# Nanobody mutants against a dinitrogenase iron-molybdenum cofactor biosynthesis domain

The target was the dinitrogenase iron-molybdenum cofactor biosynthesis domain-containing protein from Candidatus Bathyarchaeota archaeon.

Target sequence: MVKLKIAVPTKAYAGLEDVVSEVFGKAKTFTIVEVENGQIRNVHVIDNPAASYDYGSGPVAVKTLADLKVDFVLAAELGPGASGLLEHHNIRKVLVKPNTKVSDAVKENVAKLKV

Starting nanobody, numbered sequentially along the chain: QVQLVESGGGSVQAGGSLRLSCAASGNISDIYNYGWFRQAPGKEREGVAALNLSVGKTYYADSVKGRFTVSLDNAKNTVYLQMNSLKPEDTALYYCAASRINFISSRFGPSYFNYWGQGTQVTVSA

The predicted pose of the binder on its target:
């Protein structure tokens, strides 16, 4: 019985029908997907408080995900600052192609997310 | 395993009304959402209406808001779509869908739904 909380930086509010954002820190939203035993069980979308920042968005975005107790981030790109902060909070990263549909990104990677 | 059986489709003149029914059976205790989708020839399946059971809220596509109403009869485990002021562009195959995913979103799509009925045809004449 494995429960995982996955964050995906996304472009809008469509959740599983949305796509992976090209960017992490200034992504408009995060889609939060909870998986139990390889099956999606909960999905909600949050605004990224960092999206409006001129600079420093990476640390704010990571803090937001850490407060939500996220286990994994599926992202297209992560700068070294964001990557280091994710590691500090024990949030694992998985690189995925930008513009991949969220449902596909999660389902294609769920077996790799067993940690 | 959830079975969904739609009924109530048919032909109607523009401006008319129809009520679609969807009888849900099987292991339905963990269903969090019911929805109605439609697909016209040559188009993608699109969301029409949804009912979230956790918070008791309904959601509608902009194209049907104010004309369609989704509801649930818990005693009969039957989801309804009341369709008023029908237009020729409402012509489509209408599907009932059910989801075990707990989500709260007014922007729902087919990826959220685990179970699907076979569909019932609605045809609206000008």
């Amino acid at each position: 019985m494995v429960k995982l909380k996955i964050a995906v930086p996304t472009k809008a509010y469509a959740g599983l029908e949305d796509v992976v954002s090209e960017v992490f820190g200034k992504a408009k939203t995060f889609t939060i997907v909870e998986v139990e035993n390889g099956q999606i069980r909960n999905v909600h979308v949050i605004d990224n408080p960092a999206a409006s920042y001129d600079y420093g968005s990476g640390p704010v975005a990571v803090k937001t995900l850490a407060d939500l107790k996220v286990d994994f981030v599926l992202a297209a790109e992560l700068g070294p600052g964001a990557s280091g902060l994710l590691e500090h909070h024990n949030i694992r990263k998985v690189l995925v192609k930008p513009n991949t549909k969220v449902s596909d990104a999660v389902k294609e990677n769920v077996a790799k997310l067993k940690v | 395993q959830v079975q969904l059986v739609e009924s109530g489709g048919g032909s109607v003149q523009a401006g008319g009304s129809l009520r679609l029914s969807c009888a849900a059976s099987g292991n339905i205790s963990d269903i969090y959402n019911y929805g109605w989708f439609r697909q016209a020839p040559g188009k993608e399946r699109e969301g029409v209406a949804a009912l979230n059971l956790s918070v008791g809220k309904t959601y509608y596509a902009d194209s049907v808001k104010g004309r369609f109403t989704v509801s649930l009869d818990n005693a009969k485990n039957t989801v309804y779509l009341q369709m008023n002021s029908l237009k020729p562009e409402d012509t489509a195959l209408y599907y009932c869908a059910a989801s075990r995913i707990n989500f709260i979103s007014s922007r729902f799509g087919p990826s959220y739904f685990n179970y699907w009925g076979q569909g019932t045809q609605v045809t609206v004449s000008a």

All structures and effects on binding were computed predictions, and none was measured.

## CDR3 and the facing target surface

The Arg107→His, Tyr112→Asp mutant was expected to bind far more weakly than the starting nanobody, which remained the working design. Binder Arg107 had rested against target Tyr13. Binder Tyr112 had hydrogen-bonded to the backbone of target Ala14 and Leu16 while packing against Leu16 and Val43. The mutant had no reliable pose. A short, charged aspartate probably could not replace both the ring and its hydroxyl, although the two mutations were not separated.

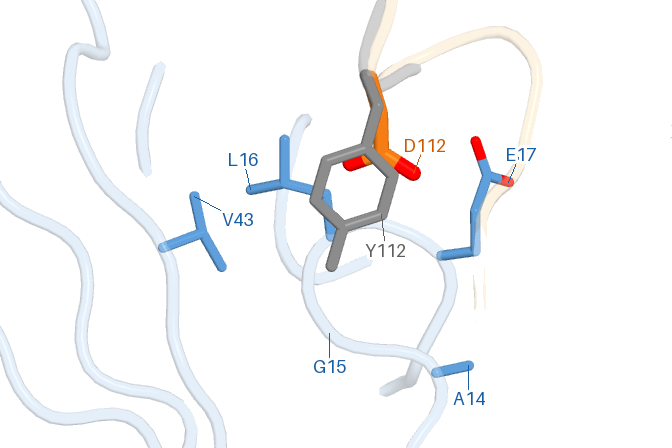
Tyr112→Asp overlaid on the earlier pose near target Ala14 to Glu17 and Val43, with the old side chain gray, the new one orange and target residues blue. In every panel, a dashed line is a polar contact in that particular model; the text goes by what most predictions agree on, which may be fewer bonds.

Predicted binding strength for the Asn102→Phe, Ser111→Asn mutant was far below that of the working design. Binder Asn102 had formed backbone-to-backbone hydrogen bonds with Arg41 and Val43 in a target strand. Binder Ser111 had hydrogen-bonded to target Glu17, Lys101 and Ser103. The mutant could not be placed with confidence. Asparagine may have been too long for the serine's polar niche, or phenylalanine may have disturbed the backbone pairing.

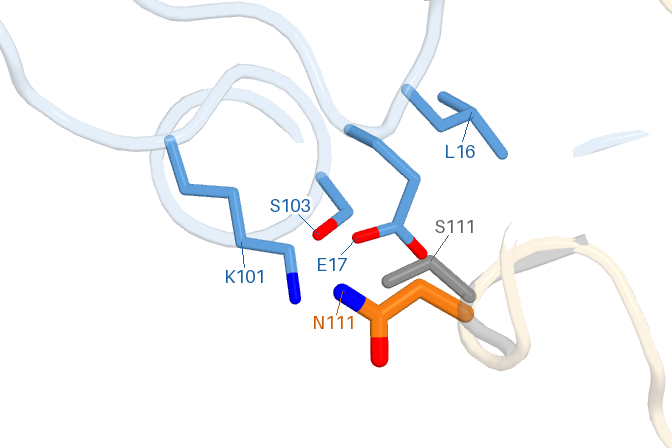
Ser111→Asn overlaid on the earlier pose, with target Leu16, Glu17, Lys101 and Ser103.

With Arg100→Gly and Arg107→Asn, the nanobody was predicted to bind worse. Binder Arg100 had only grazed target Arg41, whereas Arg107 had packed against target Tyr13. No dependable pose emerged. Asparagine offers less surface for packing and glycine can make a loop more flexible, so either could have contributed.

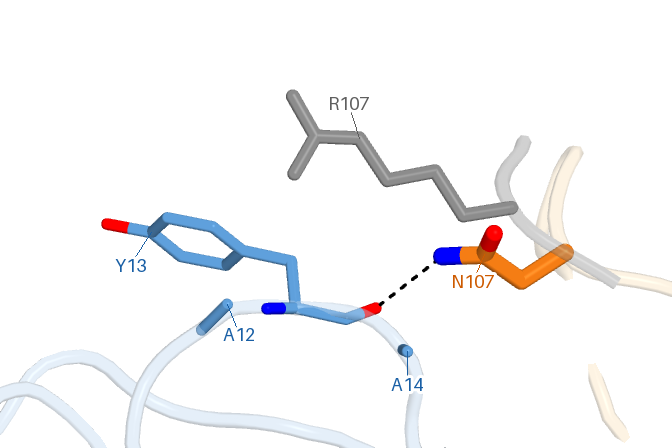
Arg107→Asn beside target Ala12, Tyr13 and Ala14.

One would have expected the Arg100→Phe, Ile104→Thr mutant to bind more tightly, and it became the working design. Where binder Arg100 had made only marginal contact with target Arg41, phenylalanine packed against both Gln39 and Arg41. A flat, neutral ring can lie along these long side chains without bringing two positive charges together. Binder Ile104 had brushed target Val43, and threonine made no lasting contact. The new packing suggested position 100 as the source of the gain, but this pair could not establish it.

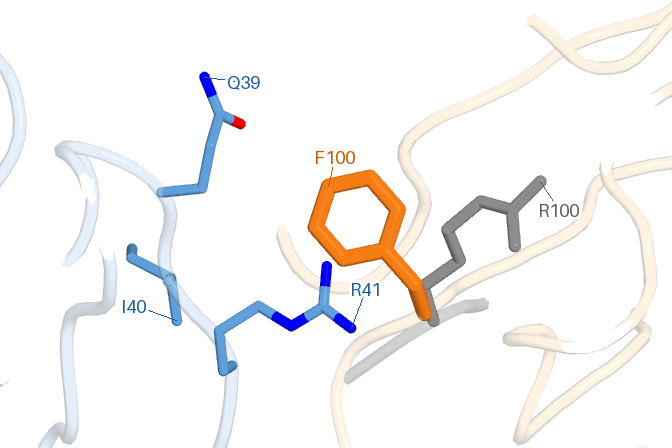
Arg100→Phe beside target Gln39, Ile40 and Arg41.

## CDR3 residues 107 to 112 and the target loop

Modelled binding strength for the Ser111→Tyr, Tyr112→Gln mutant was much lower than for the working design. Binder Ser111 had supplied the hydrogen bonds around target Glu17. Tyr112 had bonded to the target loop's backbone and lain against Gly15, Leu16, Glu17 and Val43. The mutant gave no credible pose. Both residues stayed polar, so the likely problem was shape: a large ring replaced a small side chain, and a flexible amide replaced a ring.

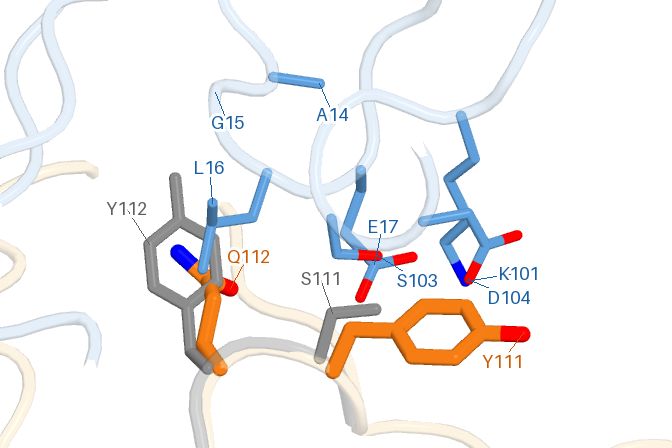
Ser111→Tyr and Tyr112→Gln overlaid on the earlier pose, with target Ala14 to Glu17, Lys101, Ser103 and Asp104.

When Arg107→Tyr was made alone, the nanobody was predicted to bind better, and the mutation was carried forward. In the working design, binder Arg107 had been only loosely in touch with target Tyr13 and Ala14. Tyrosine packed against both. Its broad, rigid ring probably covered this patch more effectively than a mobile, charged chain.

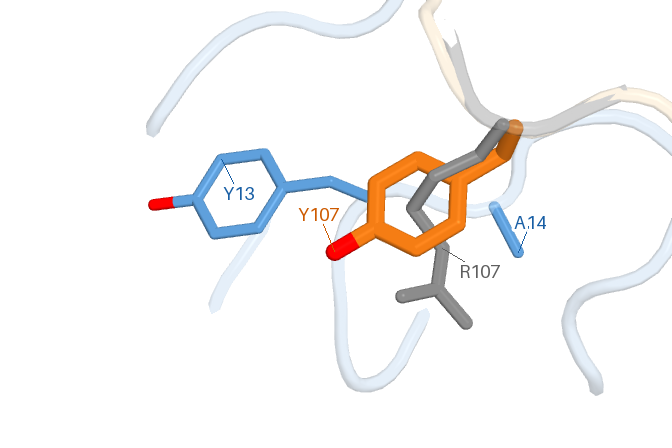
Arg107→Tyr beside target Tyr13 and Ala14.

The Pro110→Phe mutant was expected to bind more weakly than the working design. Binder Pro110 had skimmed target Glu17, and phenylalanine made only faint contacts with Glu17 and Lys101. Meanwhile, binder Tyr107 lost its packing against target Tyr13, and Tyr112 lost its packing against Glu17. Proline restricts the backbone and may have been holding both tyrosines in position.

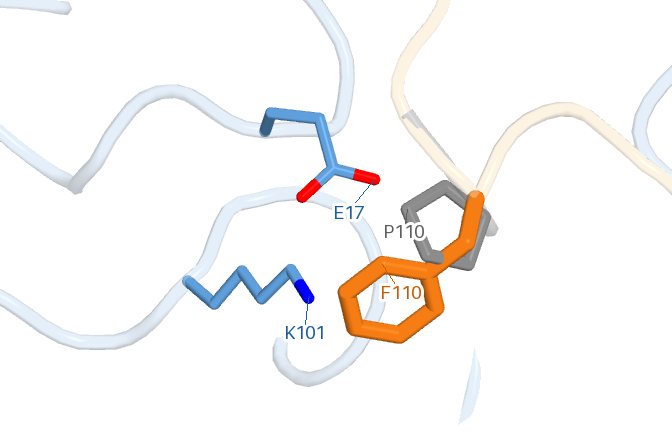
Pro110→Phe beside target Glu17 and Lys101.

Computed binding strength for the Tyr112→Val mutant fell far short of the working design's. The binder's tyrosine had hydrogen-bonded to the backbone of target Ala14 and Leu16 and packed between the loop and Val43. With valine, no pose was trustworthy. Valine is hydrophobic but short and has no hydroxyl, so this single mutation suggested that the site needed reach, hydrogen bonding or both.

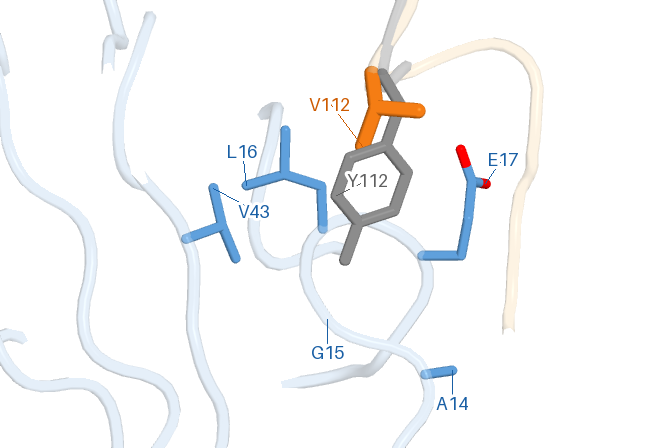
Tyr112→Val beside target Ala14 to Glu17 and Val43.

## CDR3 residues 100, 101 and 109

Given Ile101→Leu, the nanobody was predicted to bind far worse. Binder Ile101 had packed against Ile40 and Asn42 of the target strand, and the leucine mutant could not be positioned reliably. The two residues match in size and are both hydrophobic, but isoleucine branches closer to the backbone. Its particular shape probably mattered, perhaps also in supporting the adjacent backbone pairing of binder Asn102.

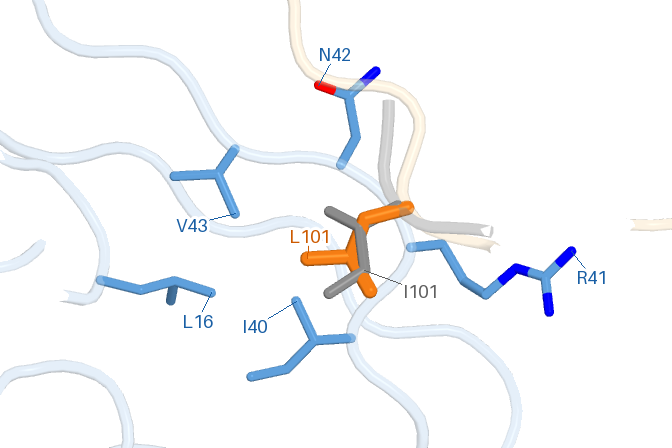
Ile101→Leu beside target Leu16 and Ile40 to Val43.

One would have expected the Phe100→Met, Gly109→Asn mutant to bind much more weakly than the working design. Binder Phe100 had lain across target Gln39 and Arg41, while Gly109 had just reached target Glu17. The mutant lacked a convincing pose. Methionine gave up the flat ring, and asparagine added a side chain where there had been none, so the loss could not be assigned to either.

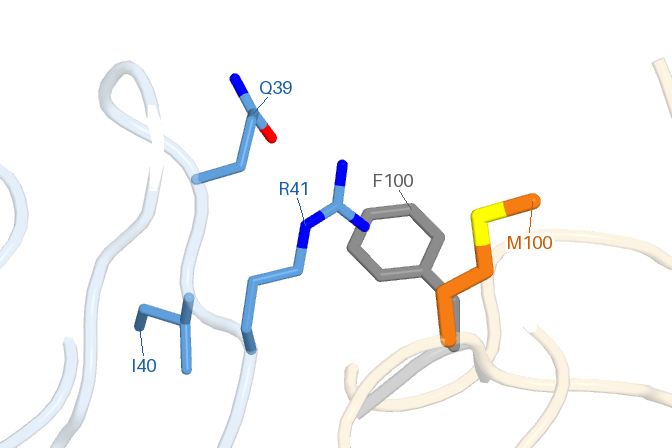
Phe100→Met beside target Gln39, Ile40 and Arg41.

Predicted binding strength for the Gly109→Tyr mutant was also far lower. Binder Gly109 had made only slight contact with target Glu17, yet its replacement left no reliable pose. That contact did not explain so large an effect. Glycine may have allowed a tight turn or a close approach to the target, which would also fit the preceding mutant with asparagine here.

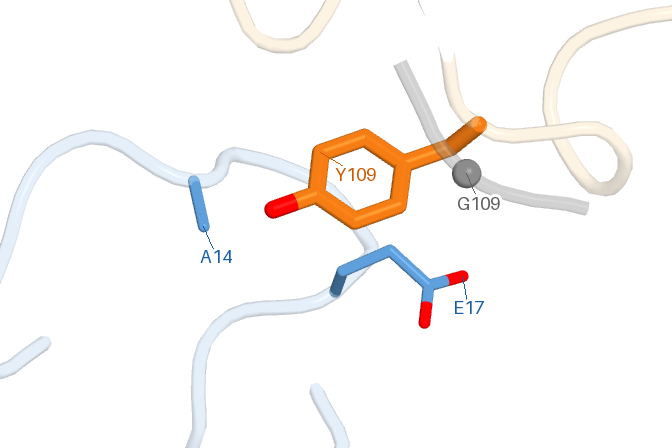
Gly109→Tyr beside target Ala14 and Glu17.

## Positions across the three CDRs

With Tyr32→Asn in CDR1 and Phe103→Trp in CDR3, the nanobody was predicted to bind better, and both mutations entered the working design. Neither residue at binder position 32 made steady contact with the target. Trp103, like the phenylalanine before it, only grazed target Val43. Binder Ile101 lost its packing against target Asn42, and Ser111 lost its hydrogen bond to target Lys101. The contacts therefore did not explain the gain, though they suggested that those two interactions were dispensable.

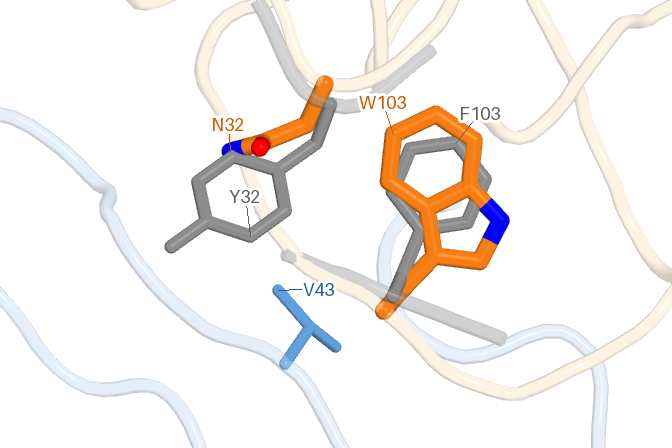
Phe103→Trp and Tyr32→Asn, with target Val43.

The Ile101→Thr, Tyr112→Trp mutant was expected to bind far more weakly than the working design. Binder Ile101 had packed against target Ile40, and Tyr112 had retained its bonds to the loop backbone and its packing against Leu16, Glu17 and Val43. No well-supported pose was obtained. Threonine branches like isoleucine but is smaller and polar, while tryptophan is aromatic but bulkier than tyrosine and lacks its hydroxyl. Either mismatch could have been sufficient.

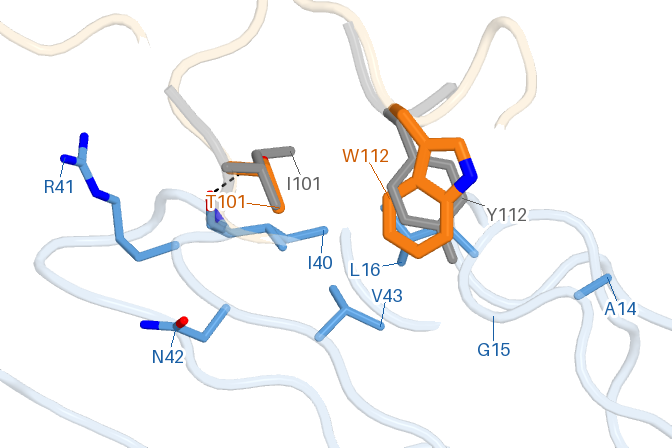
Tyr112→Trp and Ile101→Thr, with target Ala14 to Leu16 and Ile40 to Val43.

Modelled binding strength for the Phe100→Asn mutant was lower than for the working design. Binder Phe100 had packed against target Gln39 and Arg41, whereas asparagine kept only a glancing contact with Arg41. This mutation isolated position 100 and supported the inference that broad packing served it better than a small polar group.

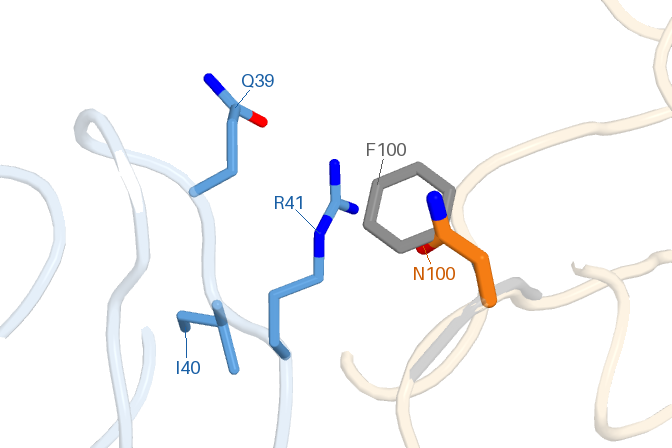
Phe100→Asn beside target Gln39, Ile40 and Arg41.

When Ile28→Thr was made, the nanobody was predicted to bind about equally well, and the mutation was not retained. Neither side chain at this CDR1 position of the binder engaged the target consistently, which probably explained why the change in polarity mattered little.

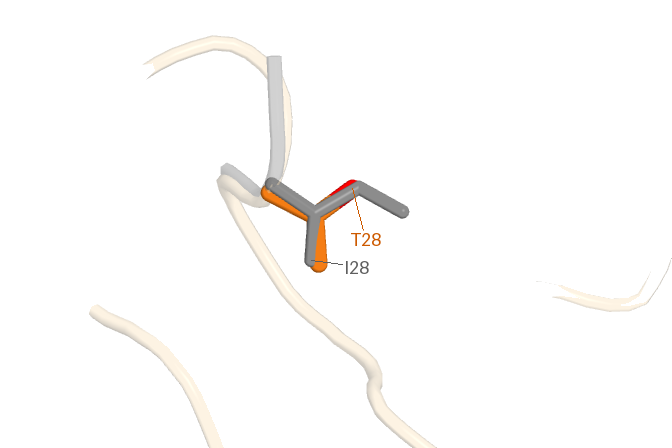
Ile28→Thr, with no target residue close enough to be drawn.

One would have expected the Asn33→Tyr, Thr58→Pro mutant to bind more tightly, and it became the working design. Binder positions 33 in CDR1 and 58 in CDR2 had no steady target contact before or after, so direct contacts did not account for the result. An indirect effect on loop conformation was possible, but neither mutation was tested alone.

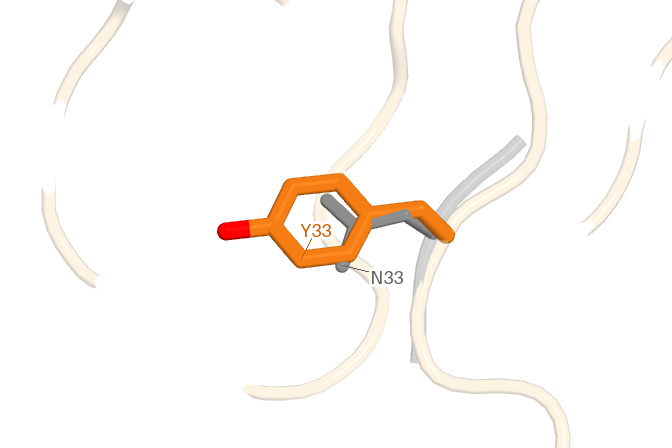
Asn33→Tyr, with no target residue close enough to be drawn.

Computed binding strength for the Phe100→Leu, Tyr107→Glu mutant was below that of the working design. Binder Leu100 still packed against target Arg41 but lost the contact with Gln39. Binder Tyr107 had by now been packing against target Ala14 and Glu17, whereas glutamate only brushed Tyr13 and Ala14. Binder Tyr112 also lost its packing against Glu17. The loss of either ring could have contributed, as could a new negative charge near target Glu17.

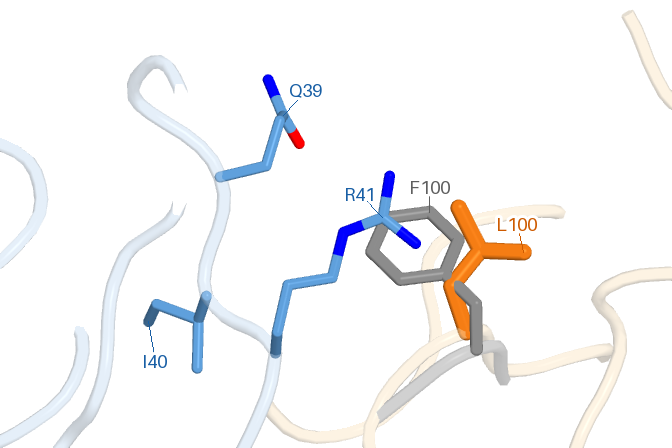
Phe100→Leu beside target Gln39, Ile40 and Arg41.

## The complex and the target's preferences

The best design combined Tyr32→Asn, Asn33→Tyr, Thr58→Pro, Arg100→Phe, Phe103→Trp, Ile104→Thr and Arg107→Tyr. It was predicted to bind far better than the starting nanobody, and its interface was modelled with confidence.

Final sequence: QVQLVESGGGSVQAGGSLRLSCAASGNISDINYYGWFRQAPGKEREGVAALNLSVGKPYYADSVKGRFTVSLDNAKNTVYLQMNSLKPEDTALYYCAASFINWTSSYFGPSYFNYWGQGTQVTVSA

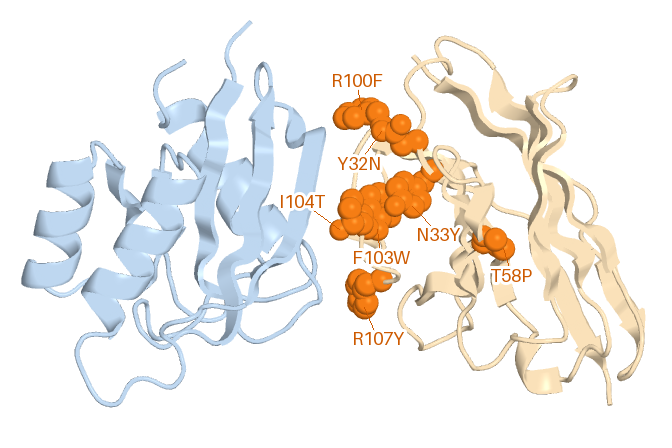
The whole final complex, with the target pale blue, the binder pale orange and side chains that differ from the start as orange spheres.

The predictions favored a CDR3 that engaged two parts of the target together. Along the target strand, they favored a flat aromatic ring at binder position 100 over Gln39 and Arg41, and isoleucine at 101 against Ile40. Binder Asn102 paired its backbone with Arg41 and Val43. Binder Trp103 packed against Val43 in the final model, although its own contribution was never isolated.

At the target loop, they favored tyrosine at binder position 107 against Ala14 and Glu17, and the small, polar Ser111 bonding to Glu17 and to Ser103 in a helix. Binder Tyr112 was especially sensitive, probably because it combined packing against Leu16, Glu17 and Val43 with hydrogen bonds to the backbone of Ala14 and Leu16. Gly109 and Pro110 were best kept despite their slight contacts, probably because they shaped CDR3.

The predictions disfavored replacing binder Tyr112, exchanging Ile101 even for leucine, and placing bulky residues at 109 or 110. Giving up the rings at 100 and 107 was also unfavorable, as were changes at 102 and 111, though several of these substitutions were tested only in pairs.